The target was a type II toxin-antitoxin system RelE/ParE family toxin from Pseudomonadota.

Target sequence: MLYNQAMKGITPIHWIGSAKEELLDFPRDAIKSAGYQLHRLQTGNEPMDWKLLNNLGKGITGVFEIRIWEDKSTFRIAAVTKTTDVVTVLHCWHKKTQKIAKHNIDMIVTRYKEAKDN

Starting nanobody, numbered sequentially along the chain: QVQLQESGGGLVQPGGSLRLSCAASGSIDDIWYMGWYRQPPGKQREWVATISSVDFPFYADSVKGRFAISRDNAKNTVYLQMNDLKPEDTAVYYCNAYLVDDNSWGQGTQVTVSS

In silico complex, binder last:
Amino acid sequence: MLYNQAMKGITPIHWIGSAKEELLDFPRDAIKSAGYQLHRLQTGNEPMDWKLLNNLGKGITGVFEIRIWEDKSTFRIAAVTKTTDVVTVLHCWHKKTQKIAKHNIDMIVTRYKEAKDN
Amino acid sequence: QVQLQESGGGLVQPGGSLRLSCAASGSIDDIWYMGWYRQPPGKQREWVATISSVDFPFYADSVKGRFAISRDNAKNTVYLQMNDLKPEDTAVYYCNAYLVDDNSWGQGTQVTVSS
Repeated sequence: MLYNQAMKGITPIHWIGSAKEELLDFPRDAIKSAGYQLHRLQTGNEPMDWKLLNNLGKGITGVFEIRIWEDKSTFRIAAVTKTTDVVTVLHCWHKKTQKIAKHNIDMIVTRYKEAKDN
Repeated sequence: QVQLQESGGGLVQPGGSLRLSCAASGSIDDIWYMGWYRQPPGKQREWVATISSVDFPFYADSVKGRFAISRDNAKNTVYLQMNDLKPEDTAVYYCNAYLVDDNSWGQGTQVTVSS
């Protein structure tokens, strides 16, 4: 899927839980767009459309969402890059409403805690 | 299966220019994005530039403003225009095509920048 072999200027991706499978469930063109934006992160660049996610609970910081537009639909990737040595992908979903549905927030929080394993 | 053929490398003086080409063939519809990497003598391969069919290209800091990546969709060819070349740009340049489950690499083309 996404290139994970270590090279100078390319940070590897760490997929938490079923996040990779969730991305692969997107429509093909959305998967391609997502891969390109993750590649931007891996090279030390910002995704073209992203926002910080606030109010996820105490002790949860630095989580952002990448926004993917395909066929007037929007898809989201929640990720953390607080360390410079890995791009951590927590959750990928199809956004159906203005607010993030609670089950997506719960998934992000659960996997954020999973990713804190040292 | 995707095959990549690089061309355009050579010997050039500092401040000179070269244009690299990378022609893609085979299962080209499976390609997500393409890029250029380089391997300087005695060093690991490093990322240089990336382009896709849908988004703006982007570059490593060391080449911004000097290199330009572009694409000719009709020929399935990606180019790297290298201007204001410096001795540190000396490397074997590799074309890469990123696919869903794998990468395809060319065999490389040597660029030497020397007085």

All structures and changes in binding came from computation, not measurement.

## Round 1

When D29->E/W32->H/D55->L/V100->Y was introduced into the starting binder, the predicted result was a severe impairment of binding. Binder W32 in CDR1 had rested against target M1, I31, K32 and G35, and D55 in CDR2 had hydrogen-bonded to target Q37. The variant could not be placed reliably, and the smaller ring at 32 was only one possible cause.

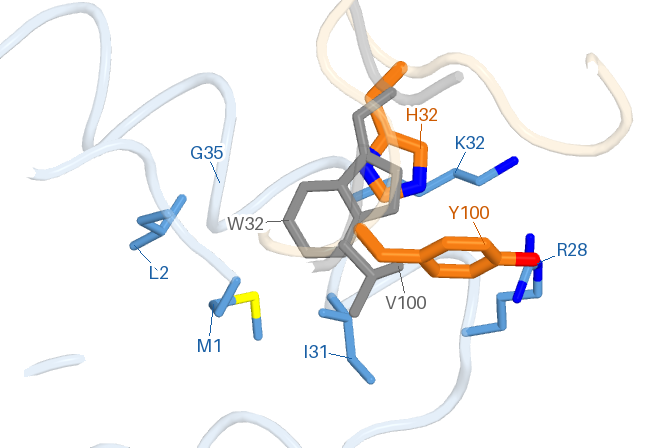
W32->H/V100->Y overlaid on the earlier pose near target M1, I31, K32 and G35, with old side chains gray, new ones orange and target residues blue. Dashes in these pictures mark polar contacts in a single prediction; a bond that most other predictions lack is treated as absent in the text.

## Round 2

The model suggested that T50->N/D101->N left affinity far lower than before. In CDR2, N50 retained threonine's hydrogen bond to target H39 but lost its packing against Y36, perhaps because asparagine lacks a methyl group. CDR3 position 101 remained peripheral, and binder Q44 lost contact with target K8.

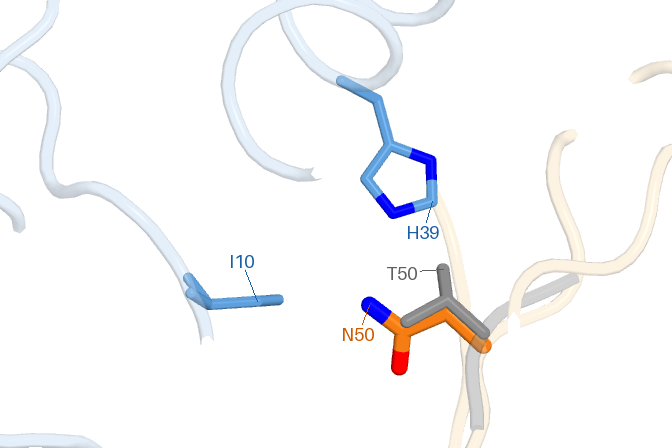
T50->N near target I10 and H39, with the old binder overlaid on the new pose.

## Round 3

The complex with the binder bearing D29->S/D55->S/F56->I/L99->R was predicted to be much looser than with the current lead. Binder positions 29, 55 and 56 lost their hydrogen bonds to target R28, Q37 and Y36, respectively, which plausibly contributed. R99 in CDR3 found no lasting partner.

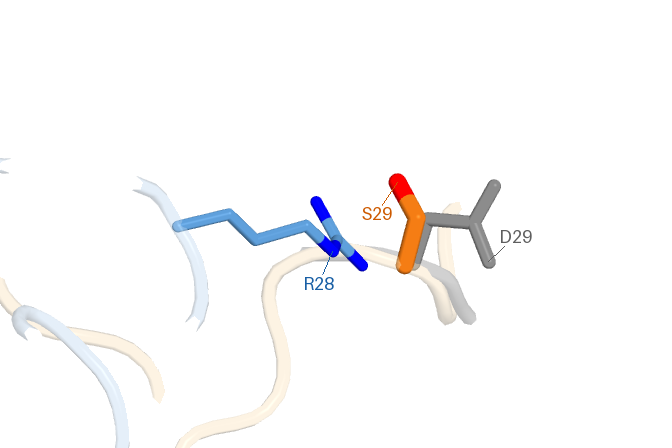
D29->S beside target R28, with the old binder overlaid on the new pose.

## Round 4

Bearing Y98->W/L99->G in CDR3, the binder was expected to bind much less strongly. Y98 had hydrogen-bonded to the backbone of target M1 and L2, whereas W98 engaged target N4, I13 and W15. Binder G99 and D102 also gained polar contacts with target K20, so the contacts did not readily explain the decline.

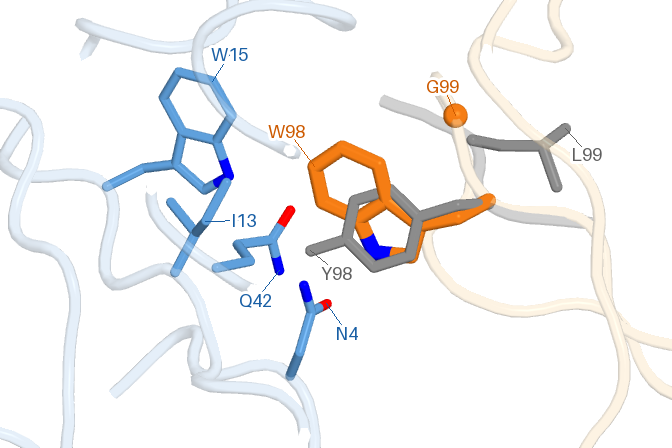
Y98->W/L99->G near target N4, I13 and W15, with the old binder overlaid on the new pose.

## Round 5

With W32->D/T50->Q/P57->Y/F58->T introduced, the computed verdict was a large impairment, and no dependable complex emerged. Binder W32 and F58 had covered parts of the helical target surface from I31 to T43. Exchanging both rings for small polar groups may have uncovered it, although no replacement was tested alone.

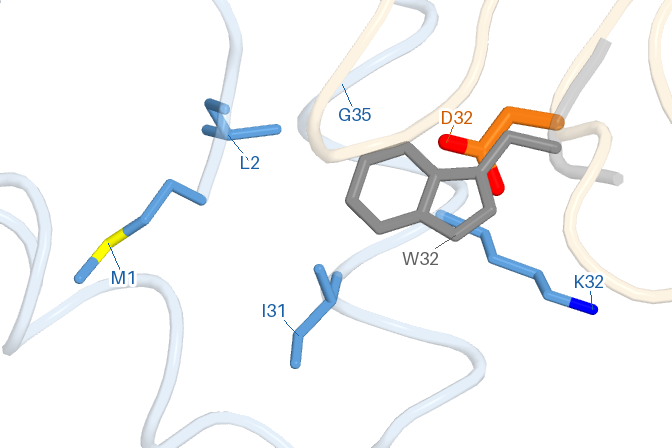
W32->D with target M1, I31, K32 and G35.

## Round 6

Modelling indicated that F58->I/D101->Y raised affinity, and this variant became the current lead. In CDR2, I58 kept target R40 but gave up phenylalanine's contacts with Y36, H39 and T43. In CDR3, where D101 had only grazed target M1, Y101 lay against target L24 and formed a backbone hydrogen bond to Y3. These gains may have contributed, but the two replacements were not separated.

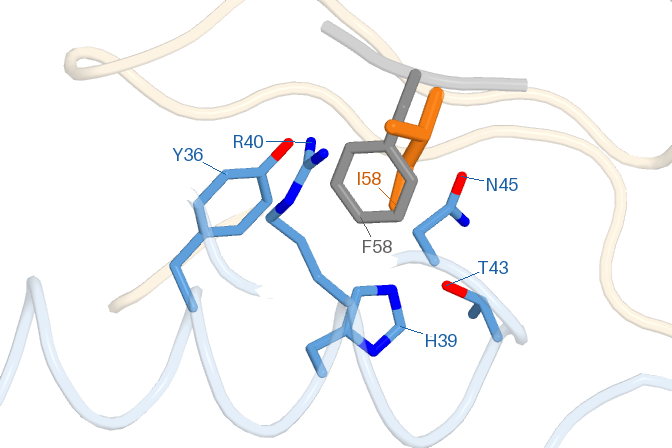
F58->I with target Y36, H39, R40 and T43.

## Round 7

The complex formed with F56->D/P57->T in CDR2 was predicted to be tighter than with the current lead, and both replacements were carried forward. F56 had offered a backbone hydrogen bond to target Y36. D56 also bonded to Y36, packed against it and target M48, and formed a salt bridge with target R40, a plausible source of the gain. Binder T57 made little contact, while binder D55 withdrew from Y36 and M48.

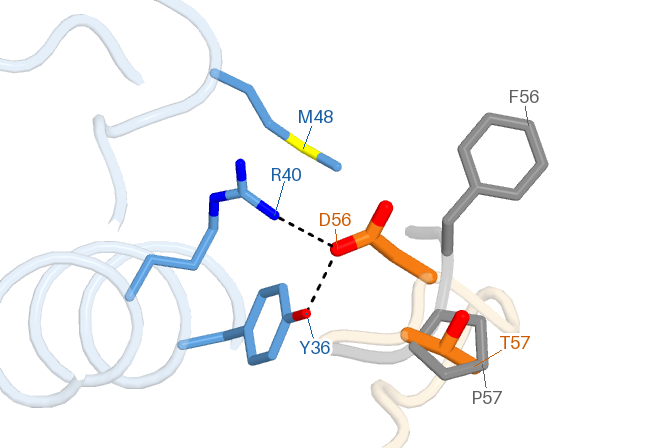
F56->D/P57->T with target Y36, R40 and M48.

## Round 8

Carrying Y101->L/N103->Y, the binder bound with about the same modelled strength, and the pair was not kept. These CDR3 positions exchanged packing against target L24 and Y3 for glancing contacts, and binder V100 lost its backbone hydrogen bond to target M1. The contacts did not show why these losses were tolerated.

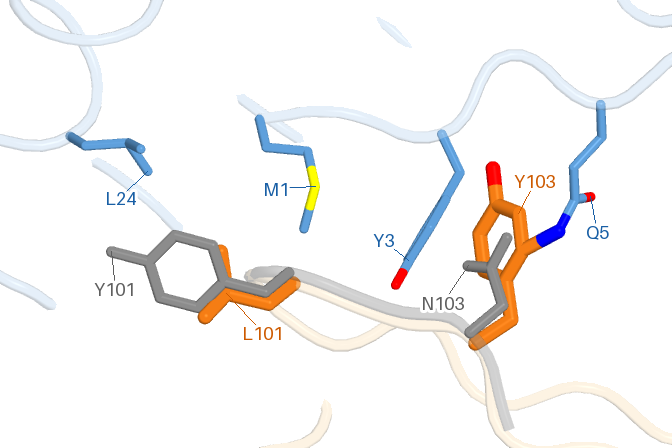
Y101->L/N103->Y with target M1, Y3 and L24.

## Round 9

When Y33->Q/T50->L was introduced, predicted binding was greatly impaired, with no reliable placement of the binder. Y33 in CDR1 and T50 in CDR2 had each packed against target Y36 and H39 and hydrogen-bonded to H39. Removing a ring and both hydroxyl groups probably disrupted this shared site.

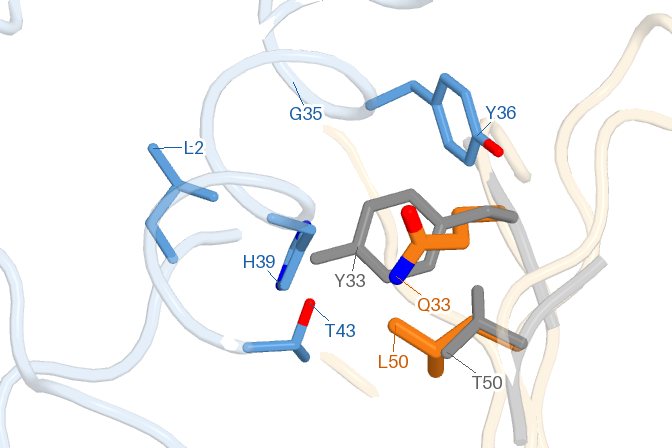
Y33->Q/T50->L with target G35, Y36 and H39.

## Round 10

The model suggested that Y33->R/D56->Y left affinity lower than before. Binder R33 still bonded to target H39 but lacked tyrosine's packing against L2 and Y36, and the uncharged Y56 forfeited the salt bridge to target R40. Either loss could have mattered, as could the lost CDR3 contacts with target M1 and Y3.

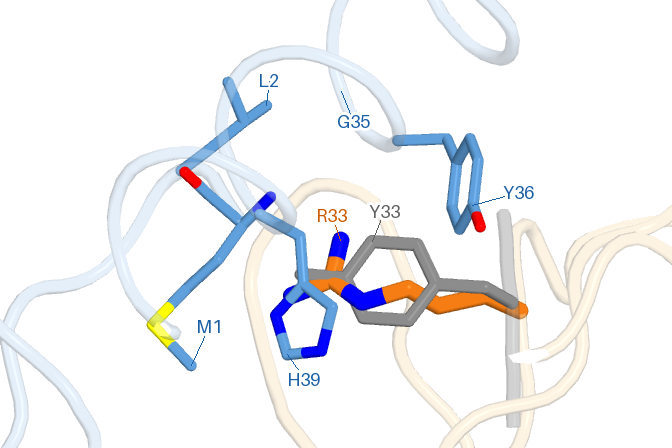
Y33->R with target L2, Y36 and H39.

## Round 11

The complex with V100->N/Y101->L/D102->R/N103->Y was computed to be tighter than with the current lead, and all four CDR3 replacements were retained. Whereas Y101 had packed only against target L24, L101 also reached W15 on a strand and K20 on a helix. Position 103 shifted from target Y3 to M7, and binder W32 and Q44 gained target L24 and A6, respectively.

Because the replacements at 101 and 103 had been neutral in round 8, the gain required N100, R102 or both. Neither touched the target consistently, which suggested an indirect effect on loop shape.

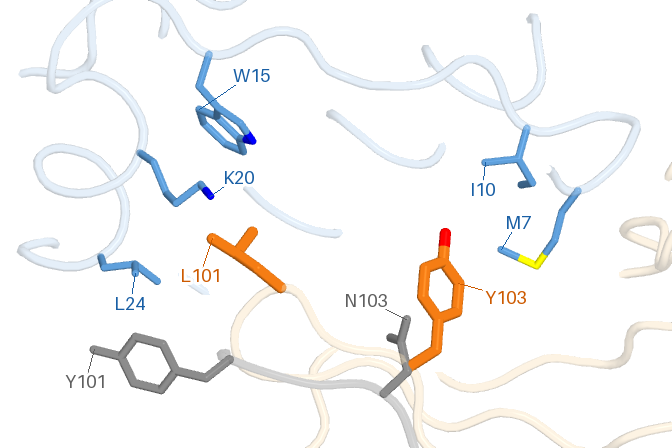
Y101->L/N103->Y near target M7, W15, K20 and L24, with the old binder overlaid on the new pose.

## Round 12

Bearing D56->F/I58->V/L101->D/Y103->N, the binder was predicted to bind about as strongly as the current lead, which was kept. The salt bridge to target R40 disappeared, as did packing by binder 101 against target W15 and L24 and by 103 against M7. In possible compensation, D101 formed a salt bridge with target K20, and V58 moved onto target Y36 and N45.

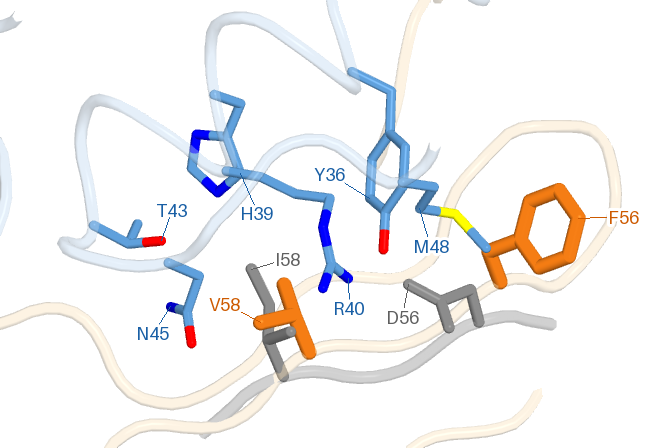
D56->F/I58->V with target Y36, R40, N45 and M48.

## Round 13

With S52->M/I58->H introduced into CDR2, the computed outcome was much weaker binding. S52 had rested on target Y36, and the longer M52 also reached H39 and R40. Binder H58 lost isoleucine's packing against target R40 and T43, and CDR1 lost contacts with target L24, R28 and K32. The added bulk may have displaced the binder along the helical surface.

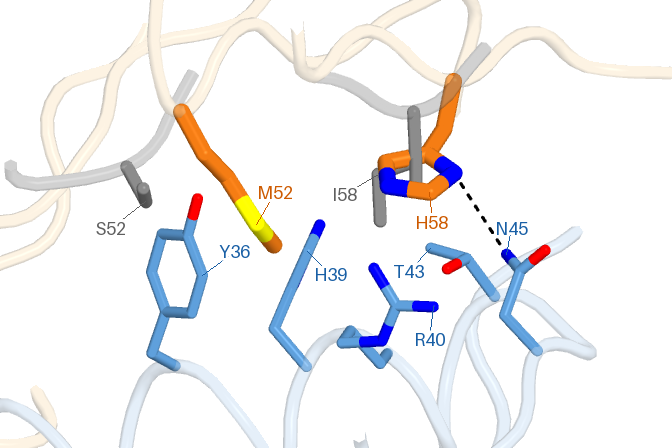
S52->M/I58->H with target Y36, H39, R40 and T43.

## Round 14

According to the model, D29->W/L101->F left affinity roughly where it was, and neither replacement was adopted. Binder W29 kept the backbone hydrogen bond to target K32 but not that to R28. F101 preserved leucine's contacts and added target L23, suggesting that this patch had room for a ring.

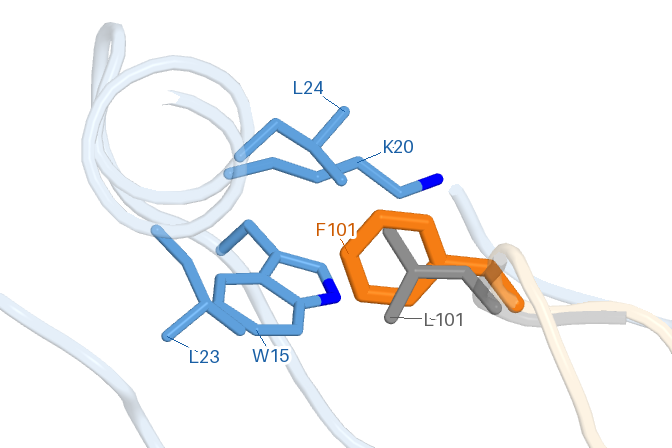
L101->F with target W15, K20, L23 and L24.

## Round 15

The complex with D29->R/Y33->R/S52->I/I58->A was expected to be far looser than with the current lead, and its geometry was uncertain. The replaced residues had lined the target from R28 to T43. New arginines near basic target R28 and K32, crowding at 52 and reduced packing at 58 were all possible causes.

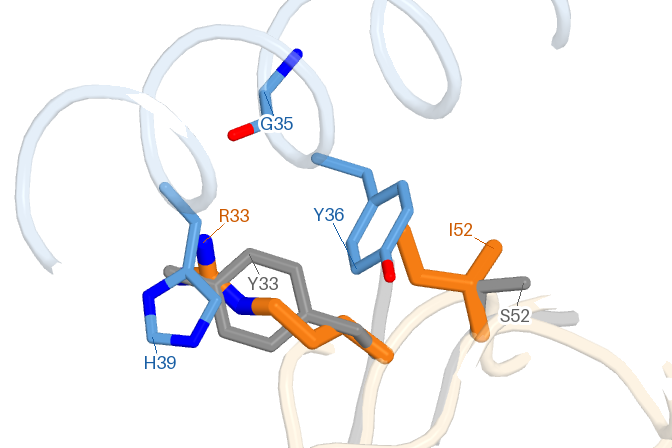
Y33->R/S52->I overlaid on the earlier pose near target G35, Y36 and H39.

## Round 16

Carrying D29->F/T50->P/S52->L/T57->Q, the binder was predicted to bind far less strongly and found no convincing orientation. The small binder residues T50 and S52 had both sat against target Y36. Proline lacks the hydroxyl that threonine could offer target H39, and leucine may have crowded the site, although individual effects were unresolved.

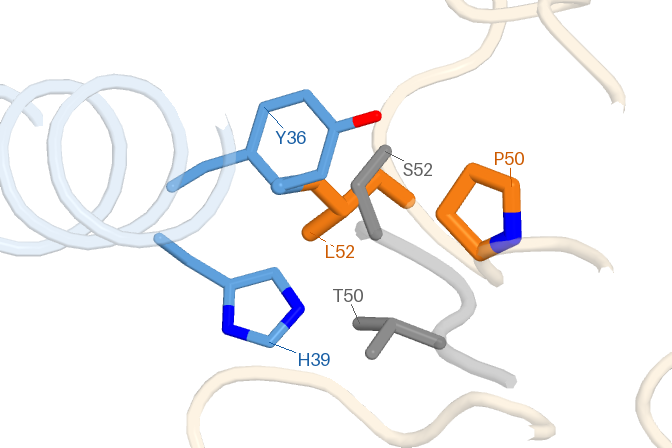
T50->P/S52->L with target Y36 and H39.

## Round 17

When Y33->R/L101->Y was introduced, the prediction was a severe impairment, without a trustworthy structure. Binder Y33 had covered target G35, Y36 and H39, and L101 had engaged target W15, K20 and L24. Tyrosine at 101 had been tolerated in an earlier CDR3, whereas every variant with R33 fared worse, making that replacement the likelier cause.

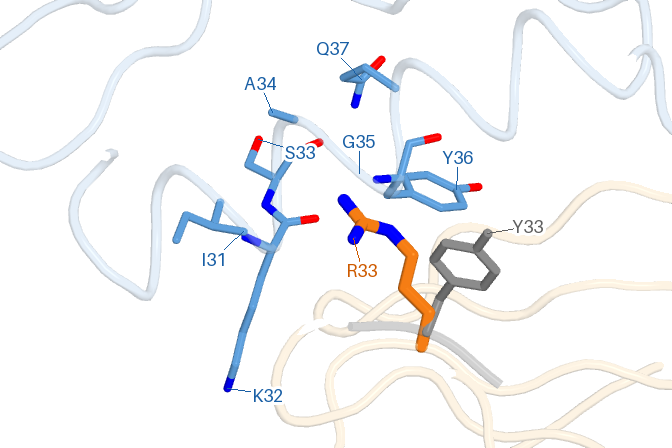
Y33->R overlaid on the earlier pose near target K32, G35 and Y36.

## Final design and target preferences

The best design arose in round 11 and was predicted to bind far better than the starting nanobody. It carried F56->D/P57->T/F58->I/V100->N/D101->L/D102->R/N103->Y.

Final sequence: QVQLQESGGGLVQPGGSLRLSCAASGSIDDIWYMGWYRQPPGKQREWVATISSVDDTIYADSVKGRFAISRDNAKNTVYLQMNDLKPEDTAVYYCNAYLNLRYSWGQGTQVTVSS

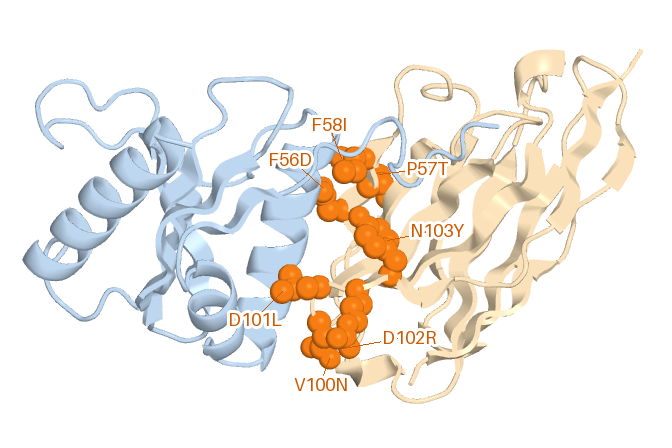
The whole final complex, with the target pale blue, the binder pale orange and side chains that differ from the start as orange spheres.

The predictions favored a binder that covered the target's helical surface with aromatic W32 and Y33 and set small, hydroxyl-bearing T50 and S52 against target Y36, with Y33 and T50 bonding to target H39. Acidic D30 and D56 paired with target R28 and R40, although the latter bridge was dispensable in one combination, and a branched aliphatic residue suited position 58. Framework Y37, Q44 to W47 and W105, together with CDR3 Y103, held the target loop from A6 to I10. At binder position 101, leucine or phenylalanine covered target W15, K20 and L24, while aspartate could pair with K20 instead.

The predictions disfavored variants that removed the large rings at binder positions 32 or 33, replaced T50 or enlarged S52, although each of these changes was tested only alongside others.